The target is rice (Oryza sativa subsp. japonica) mitochondrial monothiol glutaredoxin-S4, specifically its glutaredoxin domain.

Target sequence: DDIVSQDIKENPVLIYMKGYPDAPRCGFSALAVRVLKQYDVPISARDILGDLKLKESVKAHTNWPTFPQIFIKGEFVGGSDIILDMHQKGQLKDVLGDIAQKR

Starting antibody Fv, numbered sequentially along each chain: VH: QVQLVQSGAEVKKPGASVKVSCKASGYIGLFDAINWVRQATGQGLEWMGWMRLRVDTTGYAQKFQGRVTMTRNTSISTAYMELSSLRSEDTAVYYCARGIGASSSGSLKRGGVWGQGTTVTVSS VL: QSVLTQPPSVSAAPGQKVTISCSGSSSNIGLFKVYWYQQLPGTAPKLLIYSNNKRPSGIPDRFSGSKSGTSATLGITGLQTGDEADYYCGTNDLSLRWGAVFGGGTKLTVL

This is the structural model for those sequences.
């Protein structure tokens, strides 16, 4: 829980996922990464496959049982369906805009 | 210390629409959602949907899909729930609430902040 | 109708203890944390218990919660006449895509 809280504080765009951004291990994780990559922001990722302690800590933090789980600016945003909806409505651009500018 | 203040009671005829407002005061996280829950007289709580106040994302209960629209005005920290094609069965107290469900960015610790309720009466 | 099942009513005398059950399934209580709300007559619901067994500031310790498997329980000790209210359990359900589900409510009468 402390590790998860520090991780989300230190990484402006963070995804807990199955696999890695260059090798996702499920379709939902792949979709989430594909959406986030359109914004030219640094993406921090953590693979929860094979790390049961991390997986359970993230689920306890968000009270949500499924992955991917995406955090932006230290706050839980949702999974791939939510991030895609925000992208399609132009809302993700607004949320990520100042992160992209700092690069 | 979030407070939720709702608009006043409404009387409507069948077939009309109603739009209830919910003004939030205090800190609202970037992804915090306002949930809408209704309660008919002598009945339990019925979840209608959620909308995030500071970004435009929503989730509607299947029962209300097609009849409910949730919107917001971020500059005045206000969420709206509009229910169309009203029937007598829609007579209820309508509540907005924060921190119910995982759609909140915070822990459930912030749950239980509810508006005072808005009575909507649908009668001919 | 309600996704979560509660007894419709319970009663006990002042000073006594009651428990209120909340029964769900593996898709809701089995996966998600449970919260409890008190609704006094004519008022909006008020949070009593969150994260299965934690009390918000201002809620006395005579209110307690627990969860086991697909069931949750609200305990109230030292009953007072001011405790007469409807009590609702709530949680999330996997099938509702981030949405909330509630029990049907339990009317507590203090005799």
């Amino acid at each position: 829980d402390d590790i998860v809280s520090q991780d989300i504080k230190e990484n402006p765009v963070l995804i807990y996922m199955k696999g890695y951004p260059d090798a996702p291990r499920c379709g939902f994780s792949a979709l989430a990464v594909r959406v986030l990559k359109q914004y030219d922001v640094p993406i921090s990722a953590r693979d929860i496959l094979g790390d049961l302690k991390l997986k359970e800590s993230v689920k306890a933090h968000t009270n949500w049982p499924t992955f991917p789980q995406i955090f932006i600016k230290g706050e839980f945003v949702g999974g791939s369906d939510i991030i895609l909806d925000m992208h399609q409505k132009g809302q993700l651009k607004d949320v990520l805009g100042d992160i992209a500018q700092k690069r | 210390q979030v407070q939720l203040v709702q608009s006043g009671a409404e009387v409507k005829k069948p077939g009309a629409s109603v739009k209830v407002s919910c003004k939030a005061s205090g800190y609202i996280g970037l992804f915090d959602a306002i949930n809408w829950v209704r309660q008919a007289t002598g009945q339990g709580l019925e979840w209608m949907g959620w909308m995030r106040l500071r970004v435009d994302t929503t989730g509607y209960a299947q029962k209300f899909q097609g009849r409910v629209t949730m919107t917001r005005n971020t500059s005045i920290s206000t969420a709206y729930m509009e229910l169309s094609s009203l029937r007598s069965e829609d007579t209820a107290v309508y509540y907005c609430a924060r921190g119910i469900g995982a759609s909140s960015s915070g822990s459930l610790k912030r749950g239980g902040v509810w508006g005072q309720g808005t009575t909507v009466t649908v009668s001919s | 109708q309600s996704v979560l099942t509660q007894p419709p009513s319970v009663s006990a005398a002042p000073g006594q203890k009651v428990t209120i059950s909340c029964s769900g399934s593996s898709s809701n209580i089995g996966l998600f944390k449970v919260y409890w709300y008190q609704q006094l007559p004519g008022t909006a619901p008020k949070l009593l218990i969150y994260s299965n067994n934690k009390r918000p500031s201002g809620i006395p310790d005579r209110f307690s919660g627990s969860k086991s498997g697909t069931s949750a329980t609200l305990g109230i000790t030292g009953l007072q006449t001011g405790d007469e209210a409807d009590y609702y359990c709530g949680t999330n359900d996997l099938s509702l895509r981030w949405g909330a589900v509630f029990g049907g409510g339990t009317k507590l009468t203090v005799l």

All structures here, and all judgments of whether a swap strengthens, weakens or preserves binding, are computed rather than measured.

## Heavy-chain A102S

The heavy-chain A102S swap does essentially nothing to predicted binding. In the starting design, this CDR-H3 alanine rests against target W64, whereas serine only grazes the ring. Contacts elsewhere shift both ways, with heavy-chain V55 reaching target V95 and light-chain W98 leaving target F76 and G78, so gains may offset losses. The starting design remains the parent.

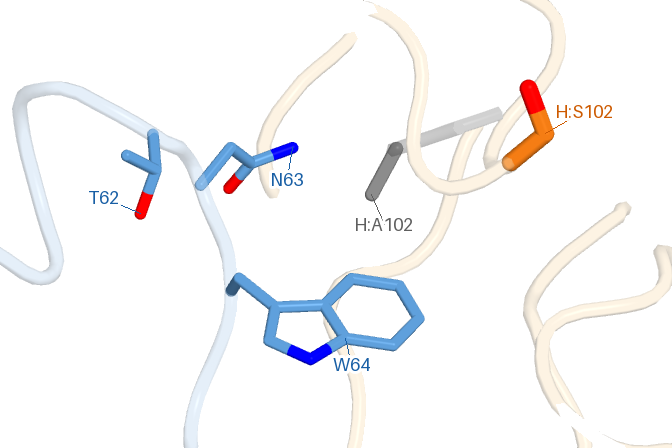
Heavy-chain A102S beside target T62, N63 and W64, with the old side chain gray, the new one orange and target residues blue. Here and below, any dashes link polar atoms that lie close in one sampled model; a bond that most other predictions lack is treated as absent in the text.

## Heavy-chain D56G

As a result of heavy-chain D56G, predicted affinity rises. The CDR-H2 aspartate lies against target Q91 and also makes a backbone hydrogen bond to it. Glycine gives up the packing but keeps the bond, and neighboring heavy-chain T57 gains its own hydrogen bond to Q91. Glycine's backbone freedom may let the loop settle more comfortably. This mutant becomes the parent.

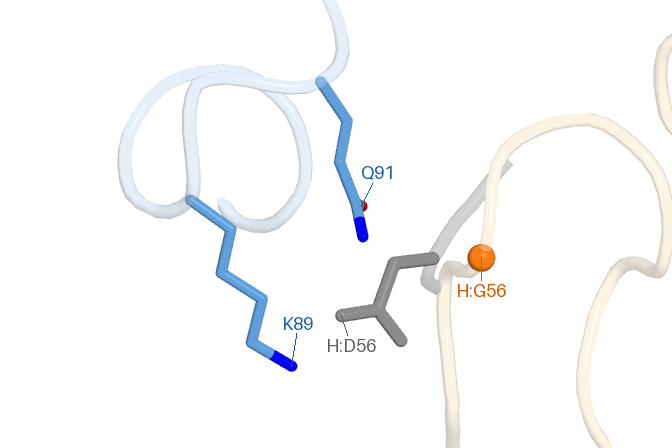
Heavy-chain D56G with target K89 and Q91.

## Heavy-chain S103P

Compared with the parent, the heavy-chain S103P mutant ranks higher for predicted binding. Serine at this CDR-H3 position only brushes target F76. Proline lies along the target strand at F76, V77 and G78 and reaches I82 in a helix. A nonpolar side chain probably suits this largely hydrophobic surface better than a hydroxyl does. The swap is carried forward.

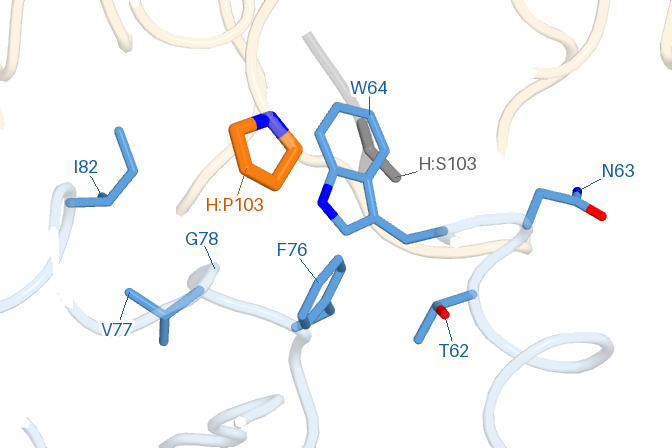
Heavy-chain S103P among target residues including W64, F76, V77, G78 and I82.

## Heavy-chain G56L

The computed effect of heavy-chain G56L on binding is unfavorable. Leucine keeps the backbone hydrogen bond to target Q91 and adds packing against K89 and Q91, but heavy-chain L30 and F31 lose their backbone bonds to target E75. Since aspartate and leucine both trail glycine, a side chain here may cost more in overall fit than it earns locally. Glycine stays.

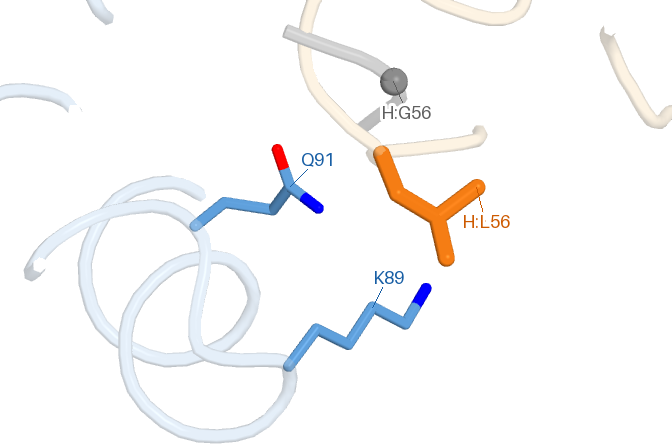
Heavy-chain G56L with target K89 and Q91.

## Heavy-chain G29S

The heavy-chain G29S mutant is predicted to be a stronger binder than the parent. Glycine in CDR-H1 makes little contact with target E75, while serine forms a hydrogen bond to it. A small hydroxyl is a natural partner for a carboxylate, which likely explains the gain. Heavy-chain V55 also comes to rest against target Q91. This mutant is the new parent.

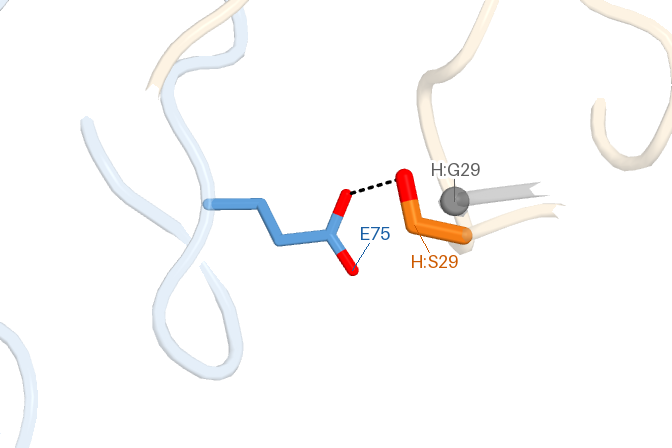
Heavy-chain G29S beside target E75.

## Heavy-chain T57N

Predicted affinity after heavy-chain T57N is slightly improved. Both side chains lie against M86 in a target helix, but asparagine drops threonine's hydrogen bond to target Q91, and heavy-chain V55 leaves Q91 too. Elsewhere in CDR-H2, R52 gains a hydrogen bond to the backbone of target F76. The small benefit may be indirect, since the contacts at position 57 do not explain it. The swap is kept.

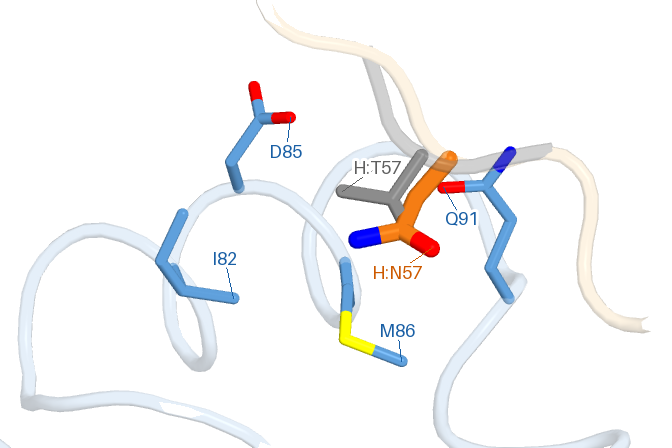
Heavy-chain T57N with target I82, D85, M86 and Q91.

## Light-chain W98F

Relative to the parent, light-chain W98F reduces predicted binding. The CDR-L3 tryptophan spreads across target W64, F76, G78, G79, D81 and I82 and donates a hydrogen bond to D81. Phenylalanine retains much of this packing but loses G79 and D81. Both the smaller ring and the missing indole NH could contribute, and this mutant cannot separate them. Tryptophan is retained.

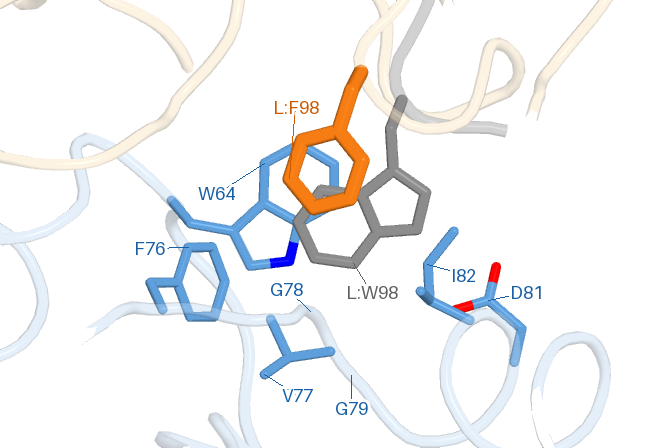
Light-chain W98F among target W64, F76, V77, G78, G79, D81 and I82.

## Heavy-chain S29G

With heavy-chain S29G, predicted affinity falls. Returning to glycine removes the hydrogen bond to target E75, and heavy-chain R52 also loses its bond to the backbone of target F76. Serine has now outranked glycine with either threonine or asparagine at heavy-chain position 57, which supports a role for its hydroxyl. The parent keeps serine.

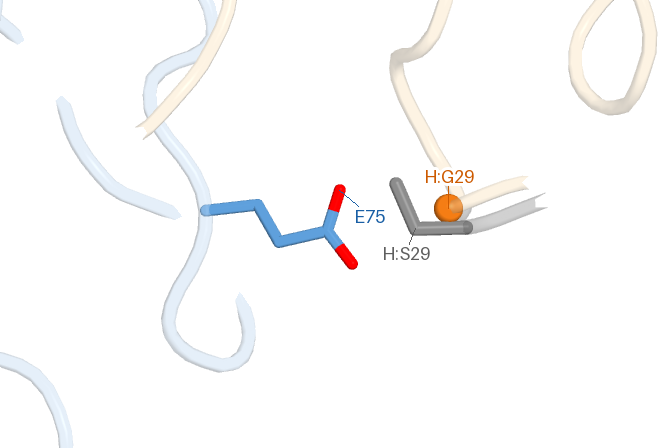
Heavy-chain S29G beside target E75.

## Heavy-chain P103L

Set against the parent, heavy-chain P103L ranks about equally for predicted binding. Proline sits closely on target F76, V77 and G78, whereas leucine only skims these residues and I82. New contacts may compensate: heavy-chain A102 meets target W64, and light-chain K33 hydrogen-bonds to the backbone of target A60. Proline's rigid ring thus seems dispensable, but leucine offers no advantage and is not adopted.

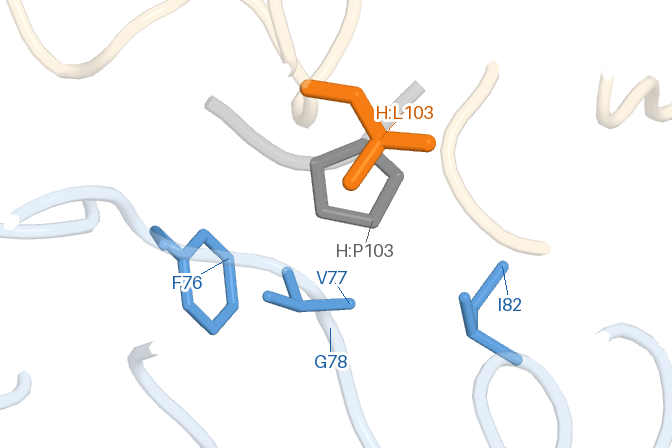
Heavy-chain P103L with target F76, V77, G78 and I82.

## Heavy-chain R52E

The predicted effect of heavy-chain R52E on binding is strongly unfavorable. The CDR-H2 arginine lies against target V77 and hydrogen-bonds to the backbone of F76 and V77. With glutamate, the complex cannot be modelled reliably, so the new contacts are unknown. A carboxylate cannot donate bonds to backbone carbonyls, and it may also be repelled by a target face bearing E75 and D81. Arginine stays.

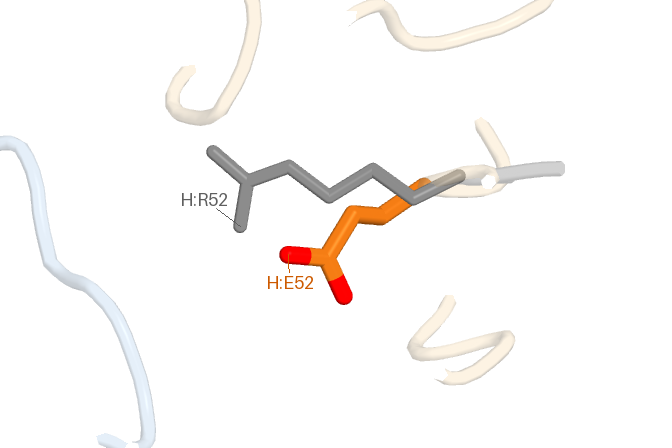
Heavy-chain R52E, with the parent laid onto the mutant's pose and no target residue close enough to draw.

## Heavy-chain F31L

The heavy-chain F31L mutant is expected to be a weaker binder than the parent. The CDR-H1 phenylalanine nestles among target I72, E75, V77 and V95, where strands meet a helix. Leucine keeps most of these contacts and the backbone hydrogen bond to E75, but no longer reaches I72. Heavy-chain L30 also loses its backbone bond to E75. Hydrophobicity alone seems insufficient without the ring's shape, and phenylalanine is retained.

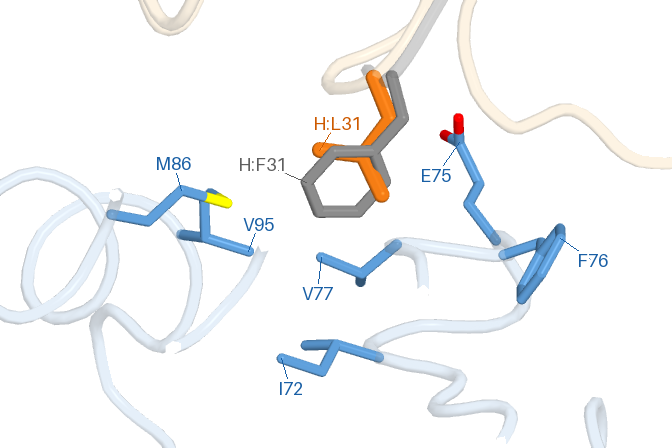
Heavy-chain F31L among target I72, E75, F76, V77, M86 and V95.

## Heavy-chain S104M

Modelled affinity after heavy-chain S104M is reduced. The CDR-H3 serine makes only glancing contact with target T62 and F76. Methionine reaches target W64, but heavy-chain P103 comes off target F76 and heavy-chain W50 comes off target I82. The longer side chain appears to win its contact at the expense of existing ones. The parent is unchanged.

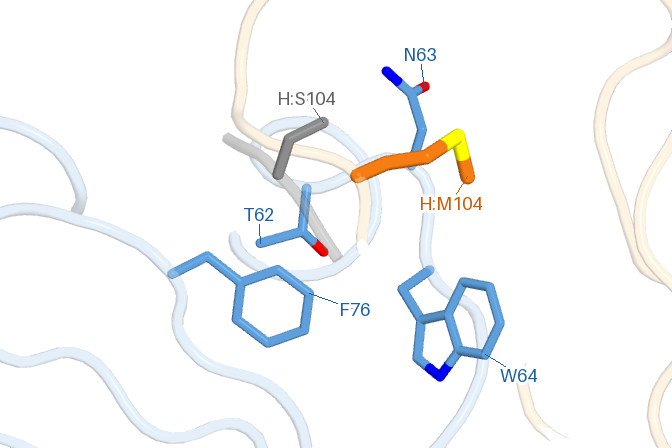
Heavy-chain S104M with target T62, N63, W64 and F76.

## Light-chain F32D

Light-chain F32D sharply reduces predicted binding. In the parent, this CDR-L1 phenylalanine lies against W64 and P65 in a target loop, whose rings are good partners for an aromatic side chain. The aspartate mutant yields no trustworthy pose. A short, charged residue probably forfeits that packing and is costly to strip of water against a nonpolar surface. The swap is discarded.

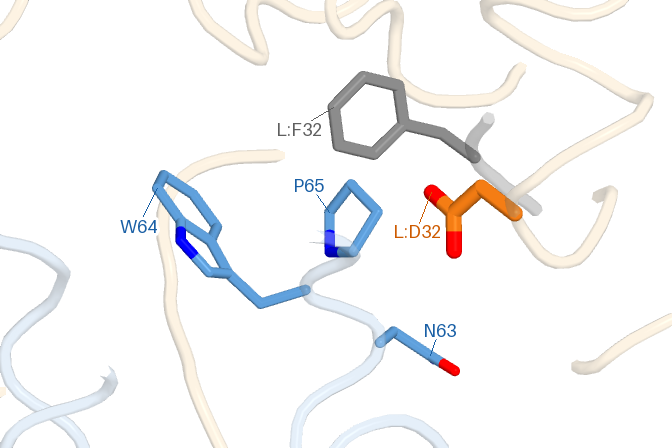
Light-chain F32D with target N63, W64 and P65.

## Heavy-chain S104W

As a result of heavy-chain S104W, computed affinity declines. Tryptophan replaces serine's faint contacts with packing against target V77. Around it, heavy-chain P103 picks up target T62, N63 and W64, while heavy-chain R52 loses its bond to the backbone of target F76. As with methionine, added bulk seems to rearrange the neighbors unprofitably. Serine stays.

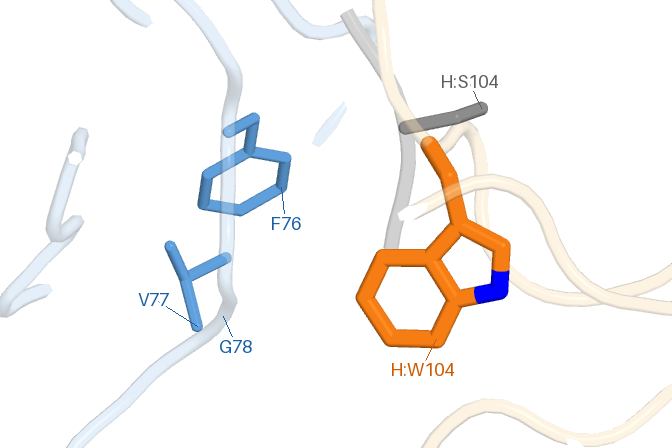
Heavy-chain S104W with target F76, V77 and G78.

## Heavy-chain W50Y

Benchmarked against the parent, heavy-chain W50Y ranks about the same for predicted binding. The CDR-H2 tryptophan rests on target I82, which the smaller tyrosine scarcely reaches. Heavy-chain P103 loses target V77 and G78, while heavy-chain S105 gains a hydrogen bond to target E75. Either close contact with I82 matters little here or the changes balance out. The parent keeps tryptophan.

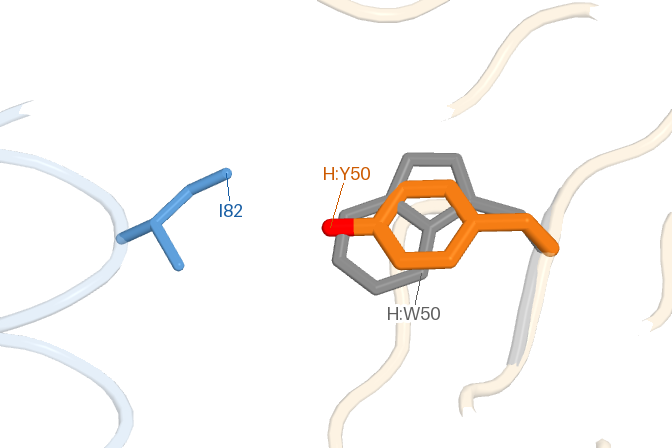
Heavy-chain W50Y beside target I82.

## Heavy-chain P103S

The modelled effect of heavy-chain P103S on binding is unfavorable. Proline's packing along target F76, V77 and G78 disappears, and serine finds no consistent partner. Heavy-chain R52 and S105 also lose their hydrogen bonds to the backbone of target F76. Taken with the tolerated leucine, this reversal suggests that the position prefers a nonpolar residue. Proline is retained.

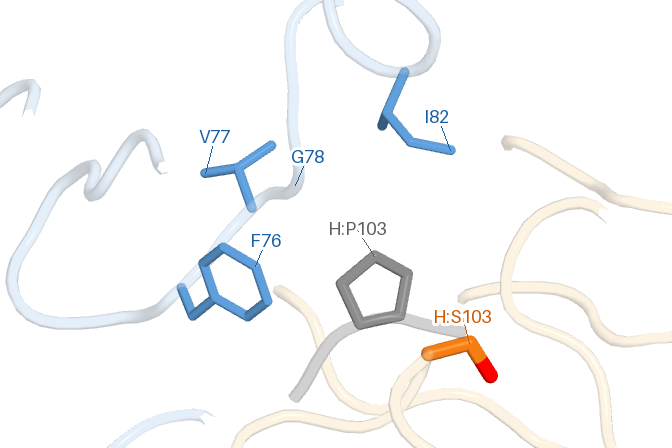
Heavy-chain P103S with target F76, V77, G78 and I82.

## Heavy-chain F31Y

The heavy-chain F31Y mutant is predicted to be a far weaker binder than the parent. Tyrosine leaves target I72, V77 and V95, lying instead against E75 and F76 and hydrogen-bonding to the backbone of G74. The whole pose shifts: heavy-chain S29 and L30 lose their bonds to target E75, which now forms a salt bridge with heavy-chain R54. The nonpolar site that holds phenylalanine probably cannot accommodate an added hydroxyl. The swap is rejected.

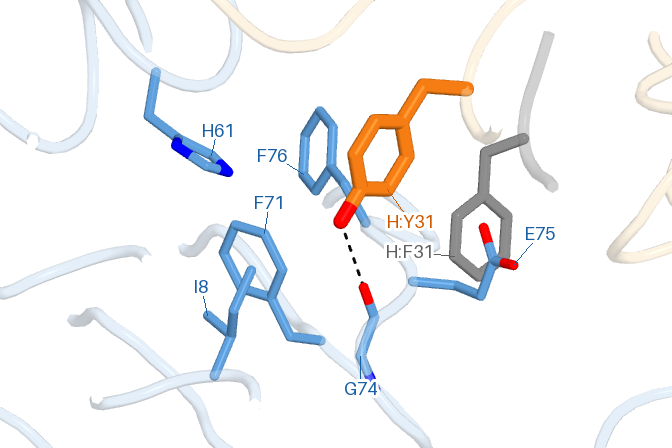
Heavy-chain F31Y, with the parent laid onto the mutant's pose, near target I8, H61, F71, G74, E75 and F76.

## Heavy-chain S104T

Predicted affinity after heavy-chain S104T is reduced. Threonine, like serine, only brushes target T62 and F76, so its own contacts do not explain the loss. Elsewhere, heavy-chain R52 loses its bond to the backbone of target F76, and heavy-chain P103 leaves target V77. Even an extra methyl group may disturb the loop. The parent stands.

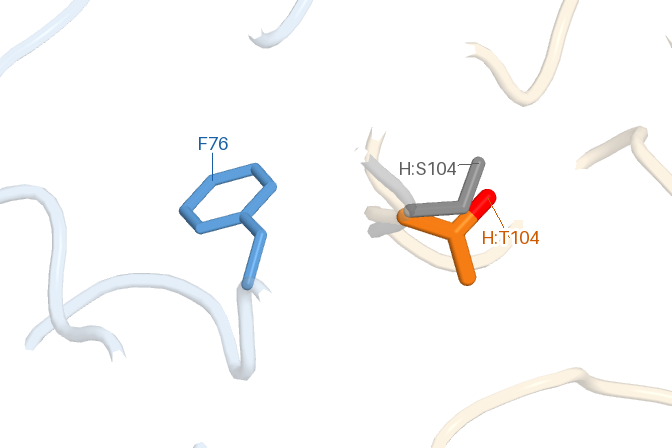
Heavy-chain S104T beside target F76.

## The final design and what the target favors

The best design overall is the heavy-chain G29S/D56G/T57N/S103P mutant, with the light chain unchanged. It ranks far above the starting design for predicted binding, and its interface is modelled with confidence.

Final sequence: VH: QVQLVQSGAEVKKPGASVKVSCKASGYISLFDAINWVRQATGQGLEWMGWMRLRVGNTGYAQKFQGRVTMTRNTSISTAYMELSSLRSEDTAVYYCARGIGAPSSGSLKRGGVWGQGTTVTVSS VL: QSVLTQPPSVSAAPGQKVTISCSGSSSNIGLFKVYWYQQLPGTAPKLLIYSNNKRPSGIPDRFSGSKSGTSATLGITGLQTGDEADYYCGTNDLSLRWGAVFGGGTKLTVL

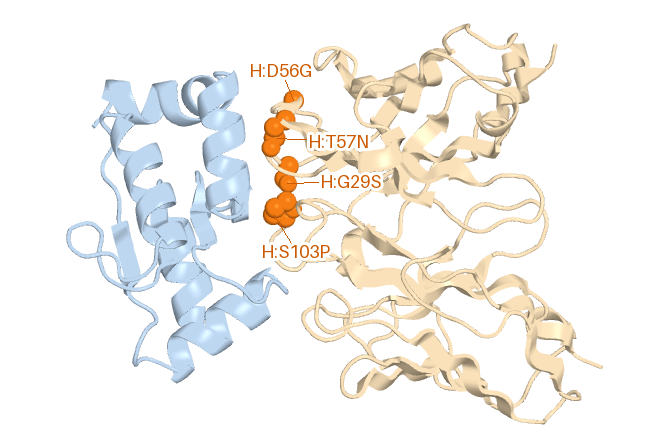
The final complex, with the target pale blue, the binder pale orange and the side chains of heavy-chain G29S/D56G/T57N/S103P as orange spheres.

The predictions favor a binder that grips the target strand from E75 to G78 and covers the nonpolar surfaces beside it. On the heavy chain, this calls for phenylalanine at 31 to fit against target I72, V77 and V95, arginine at 52 to bond to the strand's backbone, serine at 29 to bond to target E75, and nonpolar proline or leucine at 103. Beside target M86 and Q91, heavy-chain position 56 does best as glycine, and asparagine has a slight edge at 57. On the light chain, the predictions favor aromatic rings: phenylalanine at 32 against target W64 and P65, and tryptophan at 98 spanning target W64, F76 and I82 while bonding to D81.

They disfavor acidic residues at heavy-chain 52 or light-chain 32, and tyrosine at heavy-chain 31, most strongly, although tyrosine is tolerated at heavy-chain 50. They also argue against smaller hydrophobic residues at heavy-chain 31 or light-chain 98, and against enlarging heavy-chain G56 or S104, where added local packing comes with weaker predicted binding overall.